# Reading an interface: a minibinder for a Trichlorobacter nucleotidyltransferase family protein

The starting design was a helical, 64-residue minibinder. All structures and binding effects described here were computed, and none was measured.

Target: MSSGTAIPLLDLRPHDREELQRILQQHLSGYTVWAFGSRVTGSHKPYSDLDLVIVTEQPLSLEQMASLREVFDESDLSIRVDLVDWATTSDSFRRVILQRYLVVQDRIVVK

Starting design: PPPVSDEEFWALARELAREFLRANPDRSLAKGRDALRPFYEKYDRFDPDVFVYFRDLIRAARRQ

Co-folded model of the target and the binder:
């Protein structure tokens, strides 16, 4: 139950929003995920990519990232998702992301 | 962006799909999205049914 998430604020078609929520819950439930980029700043087009960052403290393995990218690649999303690992992102790019982002998933705490 | 009618846009989309399948034997949905984005950008126009058409063609081709 993602109380306080900003997914409704992302300008996505309803089908894409539902598919995104499904993927986040099924494959990324252990991670906080932010949206950034043009869909957050409002400069996007309907066909623009969706930029997501997985908020990690330690880098995901190459195998983990490849698996997650494949999930998005094989999904029903009508637009491309660019997936970024926070722990491997440069300081300058982090500063850009921190200027403007939306929390689209808080990691699920074990109950 | 060049002005196109709905009919012209879809004719171009179908041609792009045919060319994509000839050029991409690995039948990748990711490459399909990559092919569609510059198409949408060129005409400044988005129709998610074009993606559904591509996706269904790609998935059908994988079953062959």
């Amino acid at each position: 139950m993602s109380s306080g998430t900003a997914i409704p604020l992302l300008d996505l078609r309803p089908h894409d929003r539902e598919e995104l929520q499904r993927i986040l819950q099924q494959h990324l439930s252990g991670y906080t995920v932010w949206a950034f980029g043009s869909r957050v700043t409002g400069s996007h087009k309907p066909y623009s990519d969706l930029d997501l960052v997985i908020v990690t403290e330690q880098p995901l393995s190459l195998e983990q990232m490849a698996s997650l990218r494949e999930v998005f690649d094989e999904s029903d999303l009508s637009i491309r998702v660019d997936l970024v690992d926070w722990a491997t992102t440069s300081d300058s790019f982090r500063r850009v992301i921190l200027q403007r982002y939306l929390v689209v998933q808080d990691r699920i705490v074990v109950k | 962006p060049p002005p196109v009618s709905d009919e012209e846009f879809w004719a171009l989309a179908r041609e792009l799909a045919r060319e994509f399948l000839r050029a991409n034997p690995d039948r990748s949905l990711a490459k399909g999205r990559d092919a569609l984005r510059p198409f949408y950008e060129k005409y400044d126009r988005f129709d998610p049914d074009v993606f559904v058409y591509f996706r269904d063609l790609i998935r059908a081709a994988r079953r062959q």

The binder's second helix laid Leu29, Ala30 and Arg33 against the target's 73–79 stretch, and Tyr40 and Glu41 against target Tyr47. Loop residues Asp44 and Phe46 met the target's 45–47 loop. The third helix contributed Pro48, Phe51 and arginines 55, 59 and 62, the arginines facing target Asp76 and Glu74.

Each candidate carried swaps in the parent sequence, the best binder so far, and replaced it only if predicted to be better.

## 1. p.Pro48Met

Through p.Pro48Met the binder was modified, and its predicted affinity rose. Proline, early in the third helix, had touched only target Arg13. Methionine also reached His15 and Ser78, suggesting that its long, flexible side chain filled available space. This became the parent sequence.

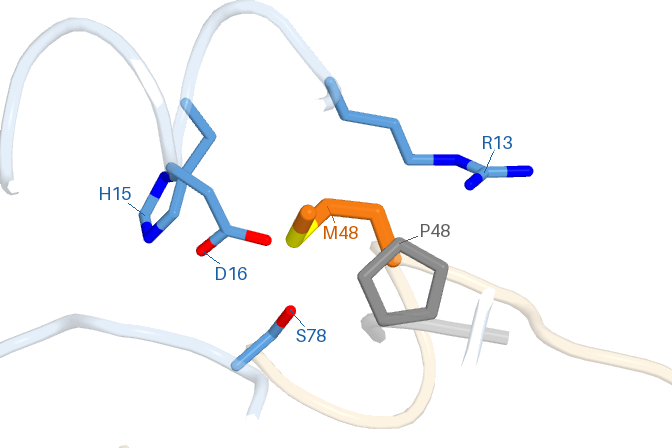
p.Pro48Met near target Arg13, His15 and Ser78, with the old side chain gray, the new one orange and target residues blue. Here and below, any dashes link polar atoms that lie close in one sampled model; the text goes by what most predictions agree on, which may be fewer bonds.

## 2. p.Pro3Lys + p.Leu29Phe + p.Phe46Lys

Put simply, p.Pro3Lys + p.Leu29Phe + p.Phe46Lys made the binder stick far less tightly in the model, with no reliable placement. Pro3 had lain off the interface and Leu29 at its edge, whereas Phe46 had rested against target Arg13, Pro46, Tyr47 and Ser78. No single swap could be blamed.

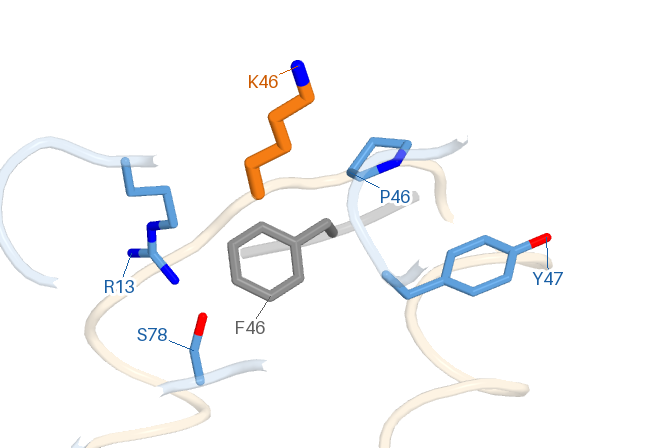
p.Phe46Lys with target Arg13, Pro46, Tyr47 and Ser78.

## 3. p.Asp34Glu + p.Glu41Leu + p.Arg59Glu

Engineered into the parent sequence, p.Asp34Glu + p.Glu41Leu + p.Arg59Glu loosened predicted binding. Leu41 kept contact with target Tyr47, and position 34 gave up only a faint touch on Arg80. Reversing the charge at 59 removed a salt bridge to target Asp76, the likeliest cost.

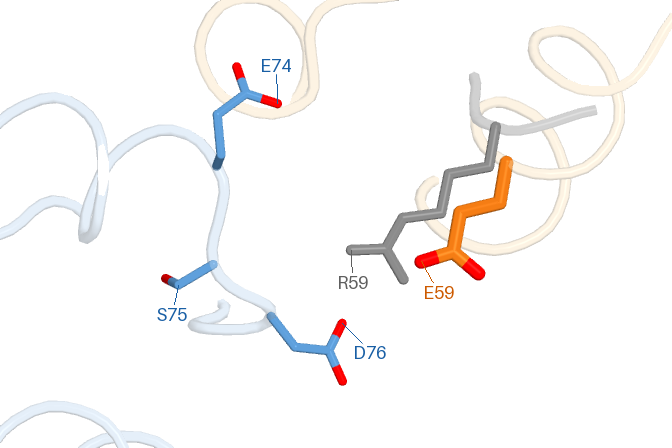
p.Arg59Glu with target Glu74, Ser75 and Asp76.

## 4. p.Asp34Pro + p.Phe51Glu + p.Arg62Lys

The binder was changed by p.Asp34Pro + p.Phe51Glu + p.Arg62Lys. Severe predicted impairment followed, leaving its position uncertain. Phe51 had covered target Asp76, Leu77 and Ser78, where an acid might be repelled. Proline could also have disrupted the second helix.

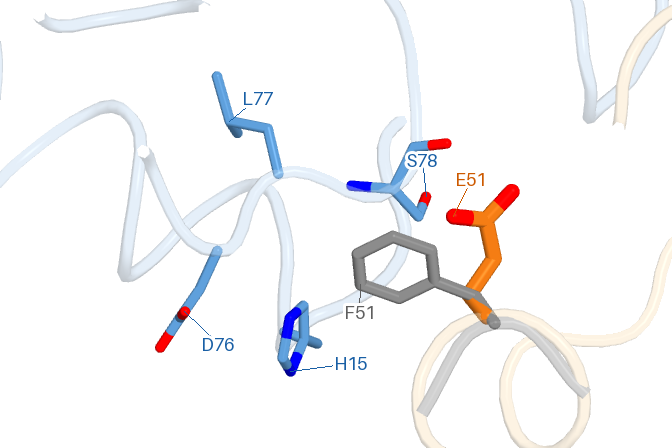
p.Phe51Glu laid onto the parent's pose, near target Asp76, Leu77 and Ser78.

## 5. p.Arg33Glu + p.Tyr40Phe + p.Glu41Asp

With p.Arg33Glu + p.Tyr40Phe + p.Glu41Asp, computed affinity fell steeply and no convincing complex emerged. Arg33 had hydrogen-bonded to the backbone of target Phe72, Asp73, Ser75 and Leu77. Glutamate cannot donate such bonds, which probably mattered more than the conservative swaps beside target Tyr47.

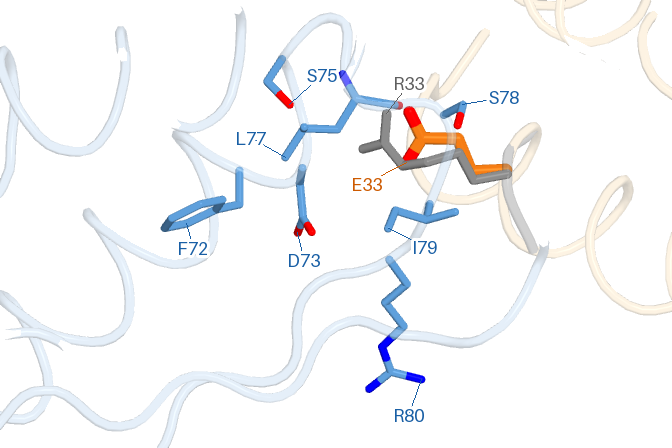
p.Arg33Glu laid onto the parent's pose, near target Phe72, Asp73, Ser75 and Leu77.

## 6. p.Asp44Gln + p.Met48Ala + p.Arg59Gly

The swaps p.Asp44Gln + p.Met48Ala + p.Arg59Gly made the modelled binder hold much less tightly. Gln44 traded a salt bridge to target Lys45 for a hydrogen bond and let go of Tyr47. Ala48 reached only Arg13, and Gly59 lost Asp76. Any of these losses could have contributed.

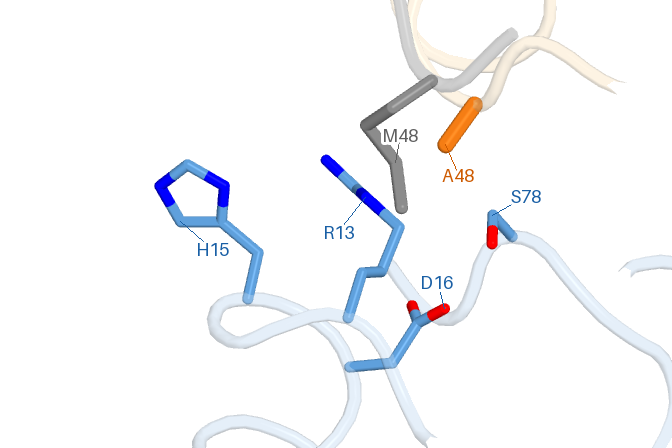
p.Met48Ala with target Arg13, His15 and Ser78.

## 7. p.Tyr40Arg + p.Asp44Ala

Built into the parent sequence, p.Tyr40Arg + p.Asp44Ala greatly loosened predicted binding. Arg40 stayed against target Tyr47 and added a hydrogen bond to the Ser78 backbone. Ala44, however, lost both Lys45 and Tyr47, a plausible reason for the decline.

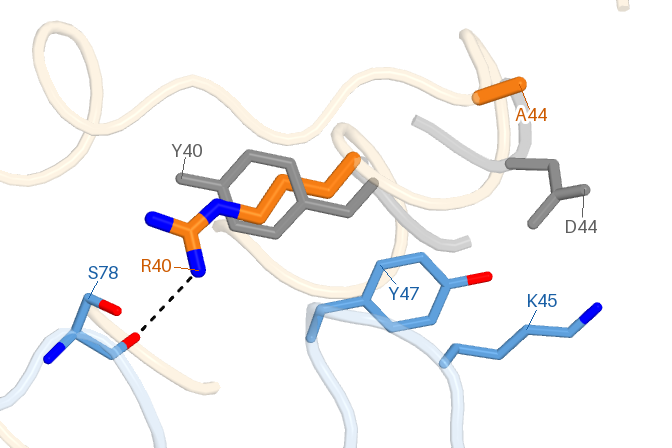
p.Tyr40Arg + p.Asp44Ala with target Lys45, Tyr47 and Ser78.

## 8. p.Leu29Lys + p.Arg45Tyr

The binder received p.Leu29Lys + p.Arg45Tyr, and the expected result was marked impairment. Lys29 gained a salt bridge to target Asp76 and a hydrogen bond to the Glu74 backbone, while position 45 still only grazed Tyr47. Although binder Phe51 slipped off Asp76, the contacts did not explain so large a drop.

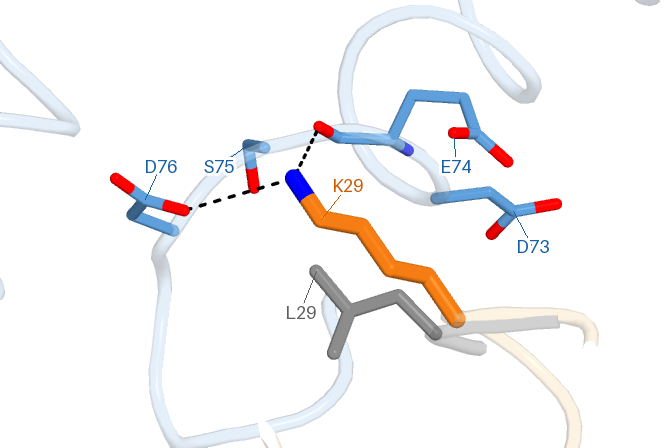
p.Leu29Lys with target Asp73, Glu74, Ser75 and Asp76.

## 9. p.Phe46Lys

Through p.Phe46Lys alone, predicted affinity fell sharply. Lysine kept contact with target Pro46 and Tyr47, formed a salt bridge to Asp16 and hydrogen-bonded to Ser78, but left Arg13. In this parent sequence, the polar gains apparently did not make up for losing the ring.

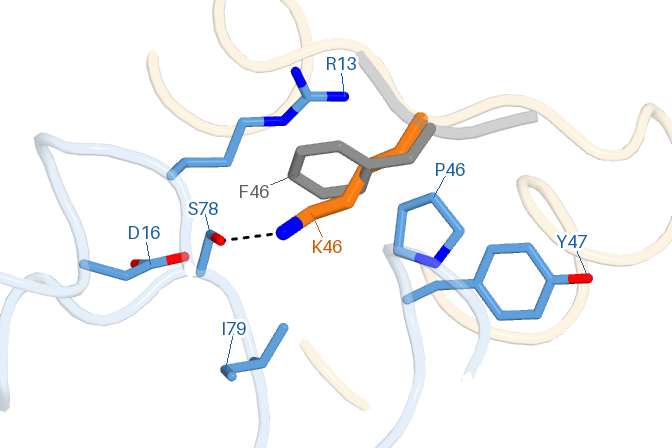
p.Phe46Lys with target Arg13, Asp16, Pro46, Tyr47 and Ser78.

## 10. p.Ala30Leu + p.Tyr40Asp

In short, p.Ala30Leu + p.Tyr40Asp made the binder stick far less well in the prediction, which found no dependable arrangement. Leucine may have been too bulky where Ala30 met target Asp73, and aspartate a poor substitute for the ring against Tyr47.

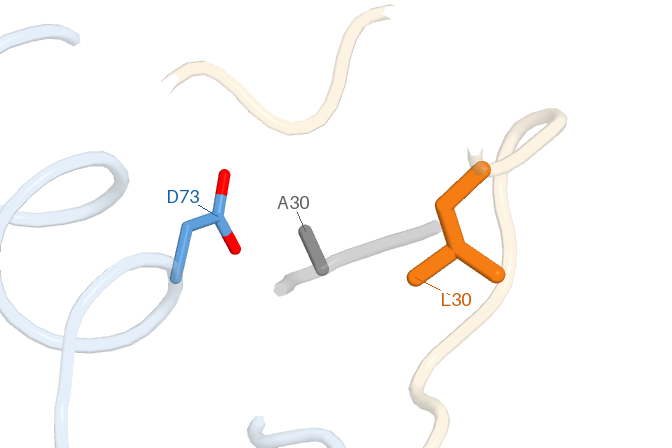
p.Ala30Leu laid onto the parent's pose, beside target Asp73.

## 11. p.Leu29Phe + p.Pro38Glu

Engineered into the parent sequence, p.Leu29Phe + p.Pro38Glu tightened predicted binding. Phe29 rested against target Glu74, which leucine had only brushed, and binder Phe51 gained His15. Glu38 made no lasting contact, though removing proline may have steadied the second helix. The credit could not be divided, and both swaps were carried forward.

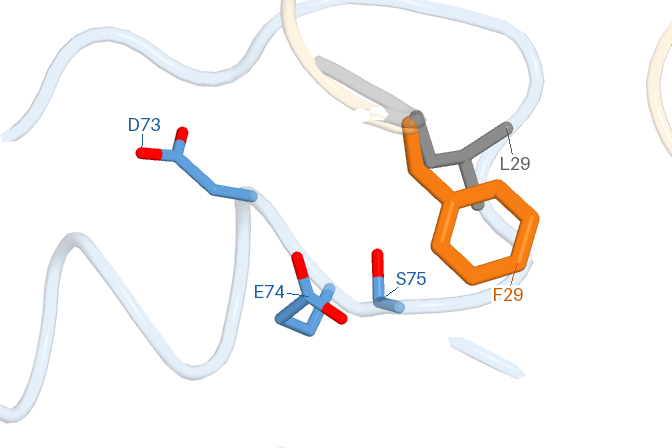
p.Leu29Phe with target Asp73, Glu74 and Ser75.

## 12. p.Arg62Gln

The binder was changed by p.Arg62Gln, and predicted impairment followed. Neutral glutamine lost the salt bridge to target Glu74, and binder Phe29 left that residue too. New hydrogen bonds from Arg59 to the target backbone apparently did not compensate. This isolated swap supported keeping arginine at 62.

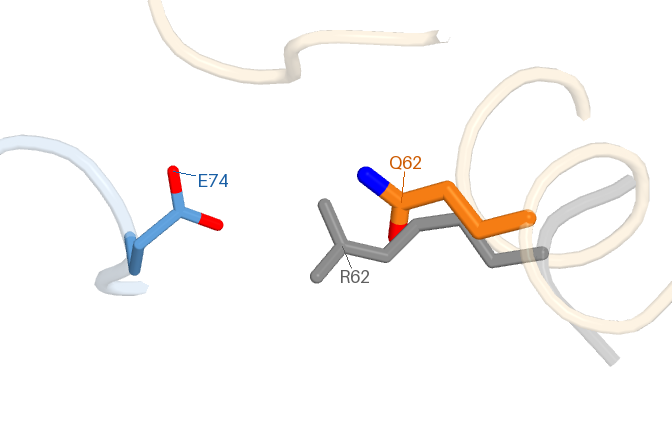
p.Arg62Gln beside target Glu74.

## 13. p.Glu41Lys + p.Asp44Asn + p.Phe46Tyr

With p.Glu41Lys + p.Asp44Asn + p.Phe46Tyr, modelled affinity fell. Lys41 still touched target Tyr47, and Tyr46 kept most of the ring's packing while hydrogen-bonding to Ser78. Asn44 held its bond to Tyr47 but lost the salt bridge to Lys45, hinting that the charge itself mattered.

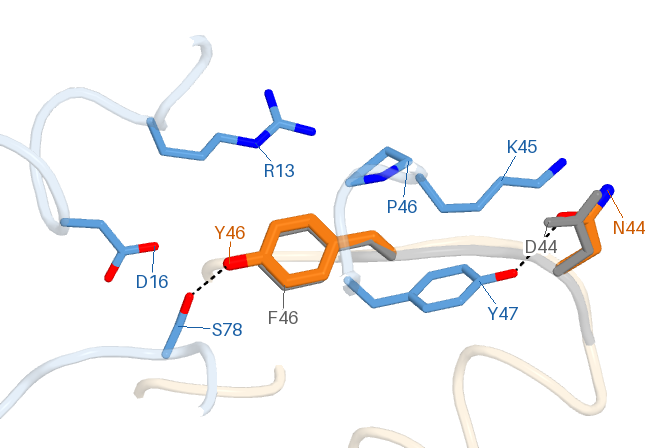
p.Phe46Tyr + p.Asp44Asn with target Arg13, Lys45, Pro46, Tyr47 and Ser78.

## 14. p.Arg33Ala + p.Arg45Lys + p.Arg59Gln

Put simply, p.Arg33Ala + p.Arg45Lys + p.Arg59Gln left the binder predicted to stick much less tightly, without a trustworthy docking position. Arg45 had been marginal. The likelier costs were Arg33's bonds to the backbone of target Asp73 and Leu77, and Arg59's pairing with Asp76.

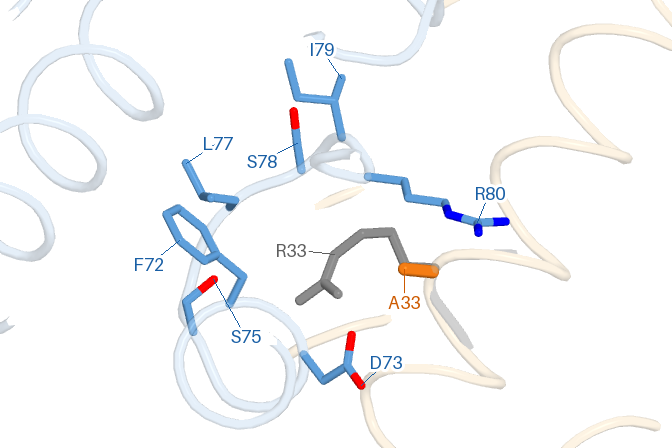
p.Arg33Ala laid onto the parent's pose, near target Asp73, Leu77, Ser78 and Ile79.

## 15. p.Arg45Trp + p.Phe51Tyr + p.Arg62Lys

Introduced into the parent sequence, p.Arg45Trp + p.Phe51Tyr + p.Arg62Lys loosened computed binding considerably. Trp45 remained peripheral. Tyr51 hydrogen-bonded to the backbone of target Asp76 and Leu77 but lost His15. Lys62, though still positive, scarcely reached Glu74, so even conservative swaps shed contacts.

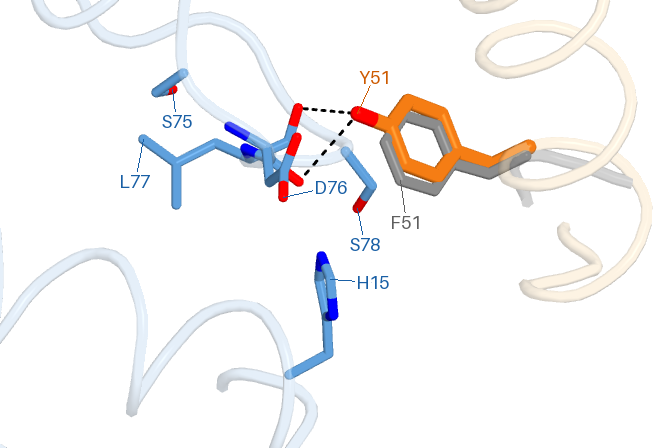
p.Phe51Tyr with target His15, Asp76, Leu77 and Ser78.

## 16. p.Pro3Lys + p.Asp34Glu + p.Phe46Lys

The binder was changed by p.Pro3Lys + p.Asp34Glu + p.Phe46Lys. Predicted enhancement followed, and this became the parent sequence. Neither Lys3 nor Glu34 held the target. Lys46 engaged target Asp16, Pro46, Tyr47 and Ser78 as in candidate 9, now adding a hydrogen bond to the Pro46 backbone. Such similar contacts hardly explained the opposite outcome; the surrounding sequence seemed to matter.

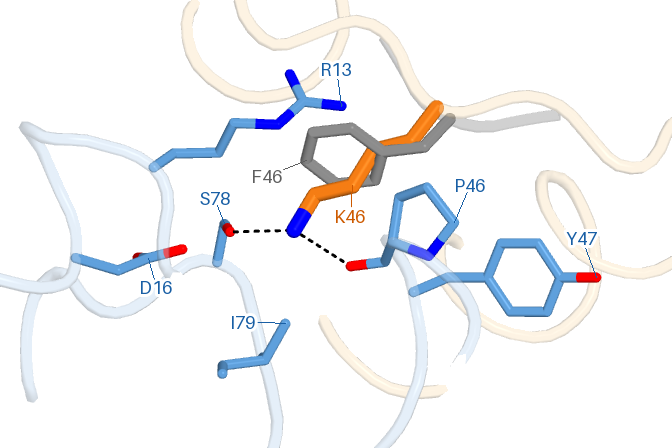
p.Phe46Lys with target Arg13, Asp16, Pro46, Tyr47 and Ser78.

## 17. p.Phe29Glu + p.Asp44Tyr

Through p.Phe29Glu + p.Asp44Tyr, expected affinity dropped steeply and the binder's placement became doubtful. Glu29 would have faced target Glu74 with a like charge, and Tyr44 could not form a salt bridge to Lys45. Either might have been responsible.

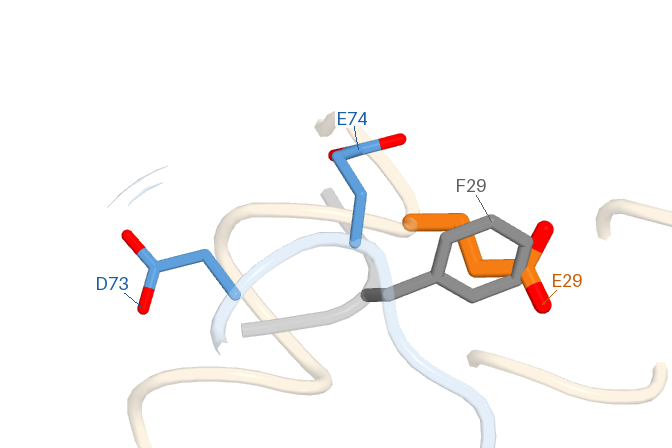
p.Phe29Glu laid onto the parent's pose, near target Asp73 and Glu74.

## 18. p.Phe29Leu + p.Lys46Phe

Together, p.Phe29Leu + p.Lys46Phe made the binder stick less tightly in the model. Leu29 only skimmed target Glu74. Phe46 regained Arg13 but lost the Asp16 salt bridge and lysine's hydrogen bonds, while binder Phe51 traded His15 for Asp76. The result favored the parent's pair without separating its members.

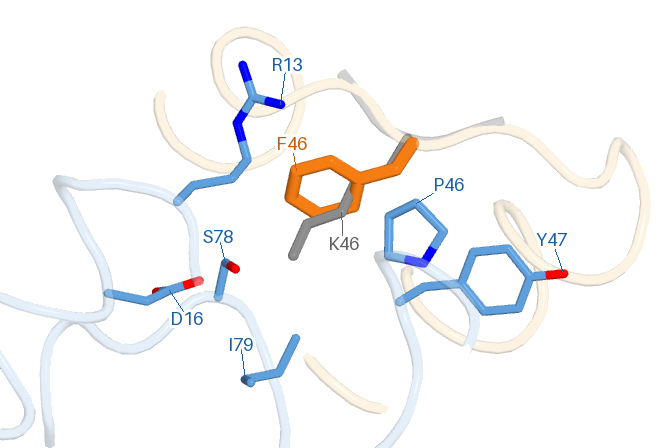
p.Lys46Phe with target Arg13, Asp16, Pro46, Tyr47 and Ser78.

## The best design and what the target wants

Candidate 16 was the best overall, with a confidently modelled interface and predicted binding far better than at the start. It carried p.Pro3Lys + p.Leu29Phe + p.Asp34Glu + p.Pro38Glu + p.Phe46Lys + p.Pro48Met.

Final design: PPKVSDEEFWALARELAREFLRANPDRSFAKGREALREFYEKYDRKDMDVFVYFRDLIRAARRQ

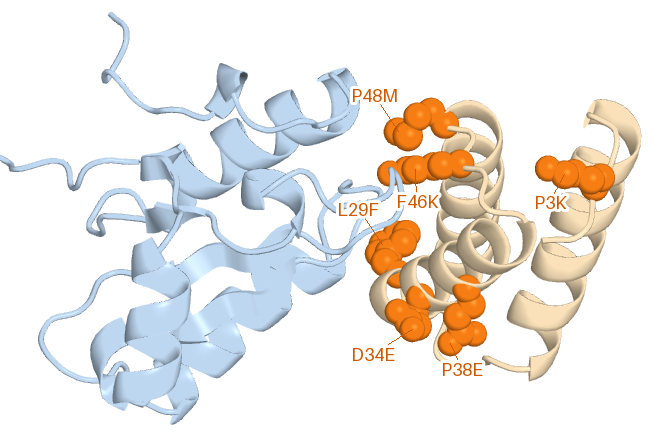
The final complex, with the target pale blue, the binder pale orange and side chains differing from the start as orange spheres.

The predictions favored binder arginines along the target's acidic 73–77 stretch: Arg33 for its backbone, Arg55 and Arg59 for Asp76, and Arg62 for Glu74. Across the interface, they favored an acid at 44 for target Lys45 and tyrosine at 40 against Tyr47. For packing, they favored Met48 and Phe51 near target His15 and Ser78, Phe29 against Glu74, and small Ala30 beside Asp73. Only Met48 and Arg62 were supported by single swaps; the rest was inferred from combinations and contacts. Lysine at 46, paired with target Asp16, was favored only in the later sequence context.

The predictions argued against acids facing the acidic stretch, removing the charge at 44 or 62, shrinking residue 48, and assuming that an extra polar contact meant a better binder.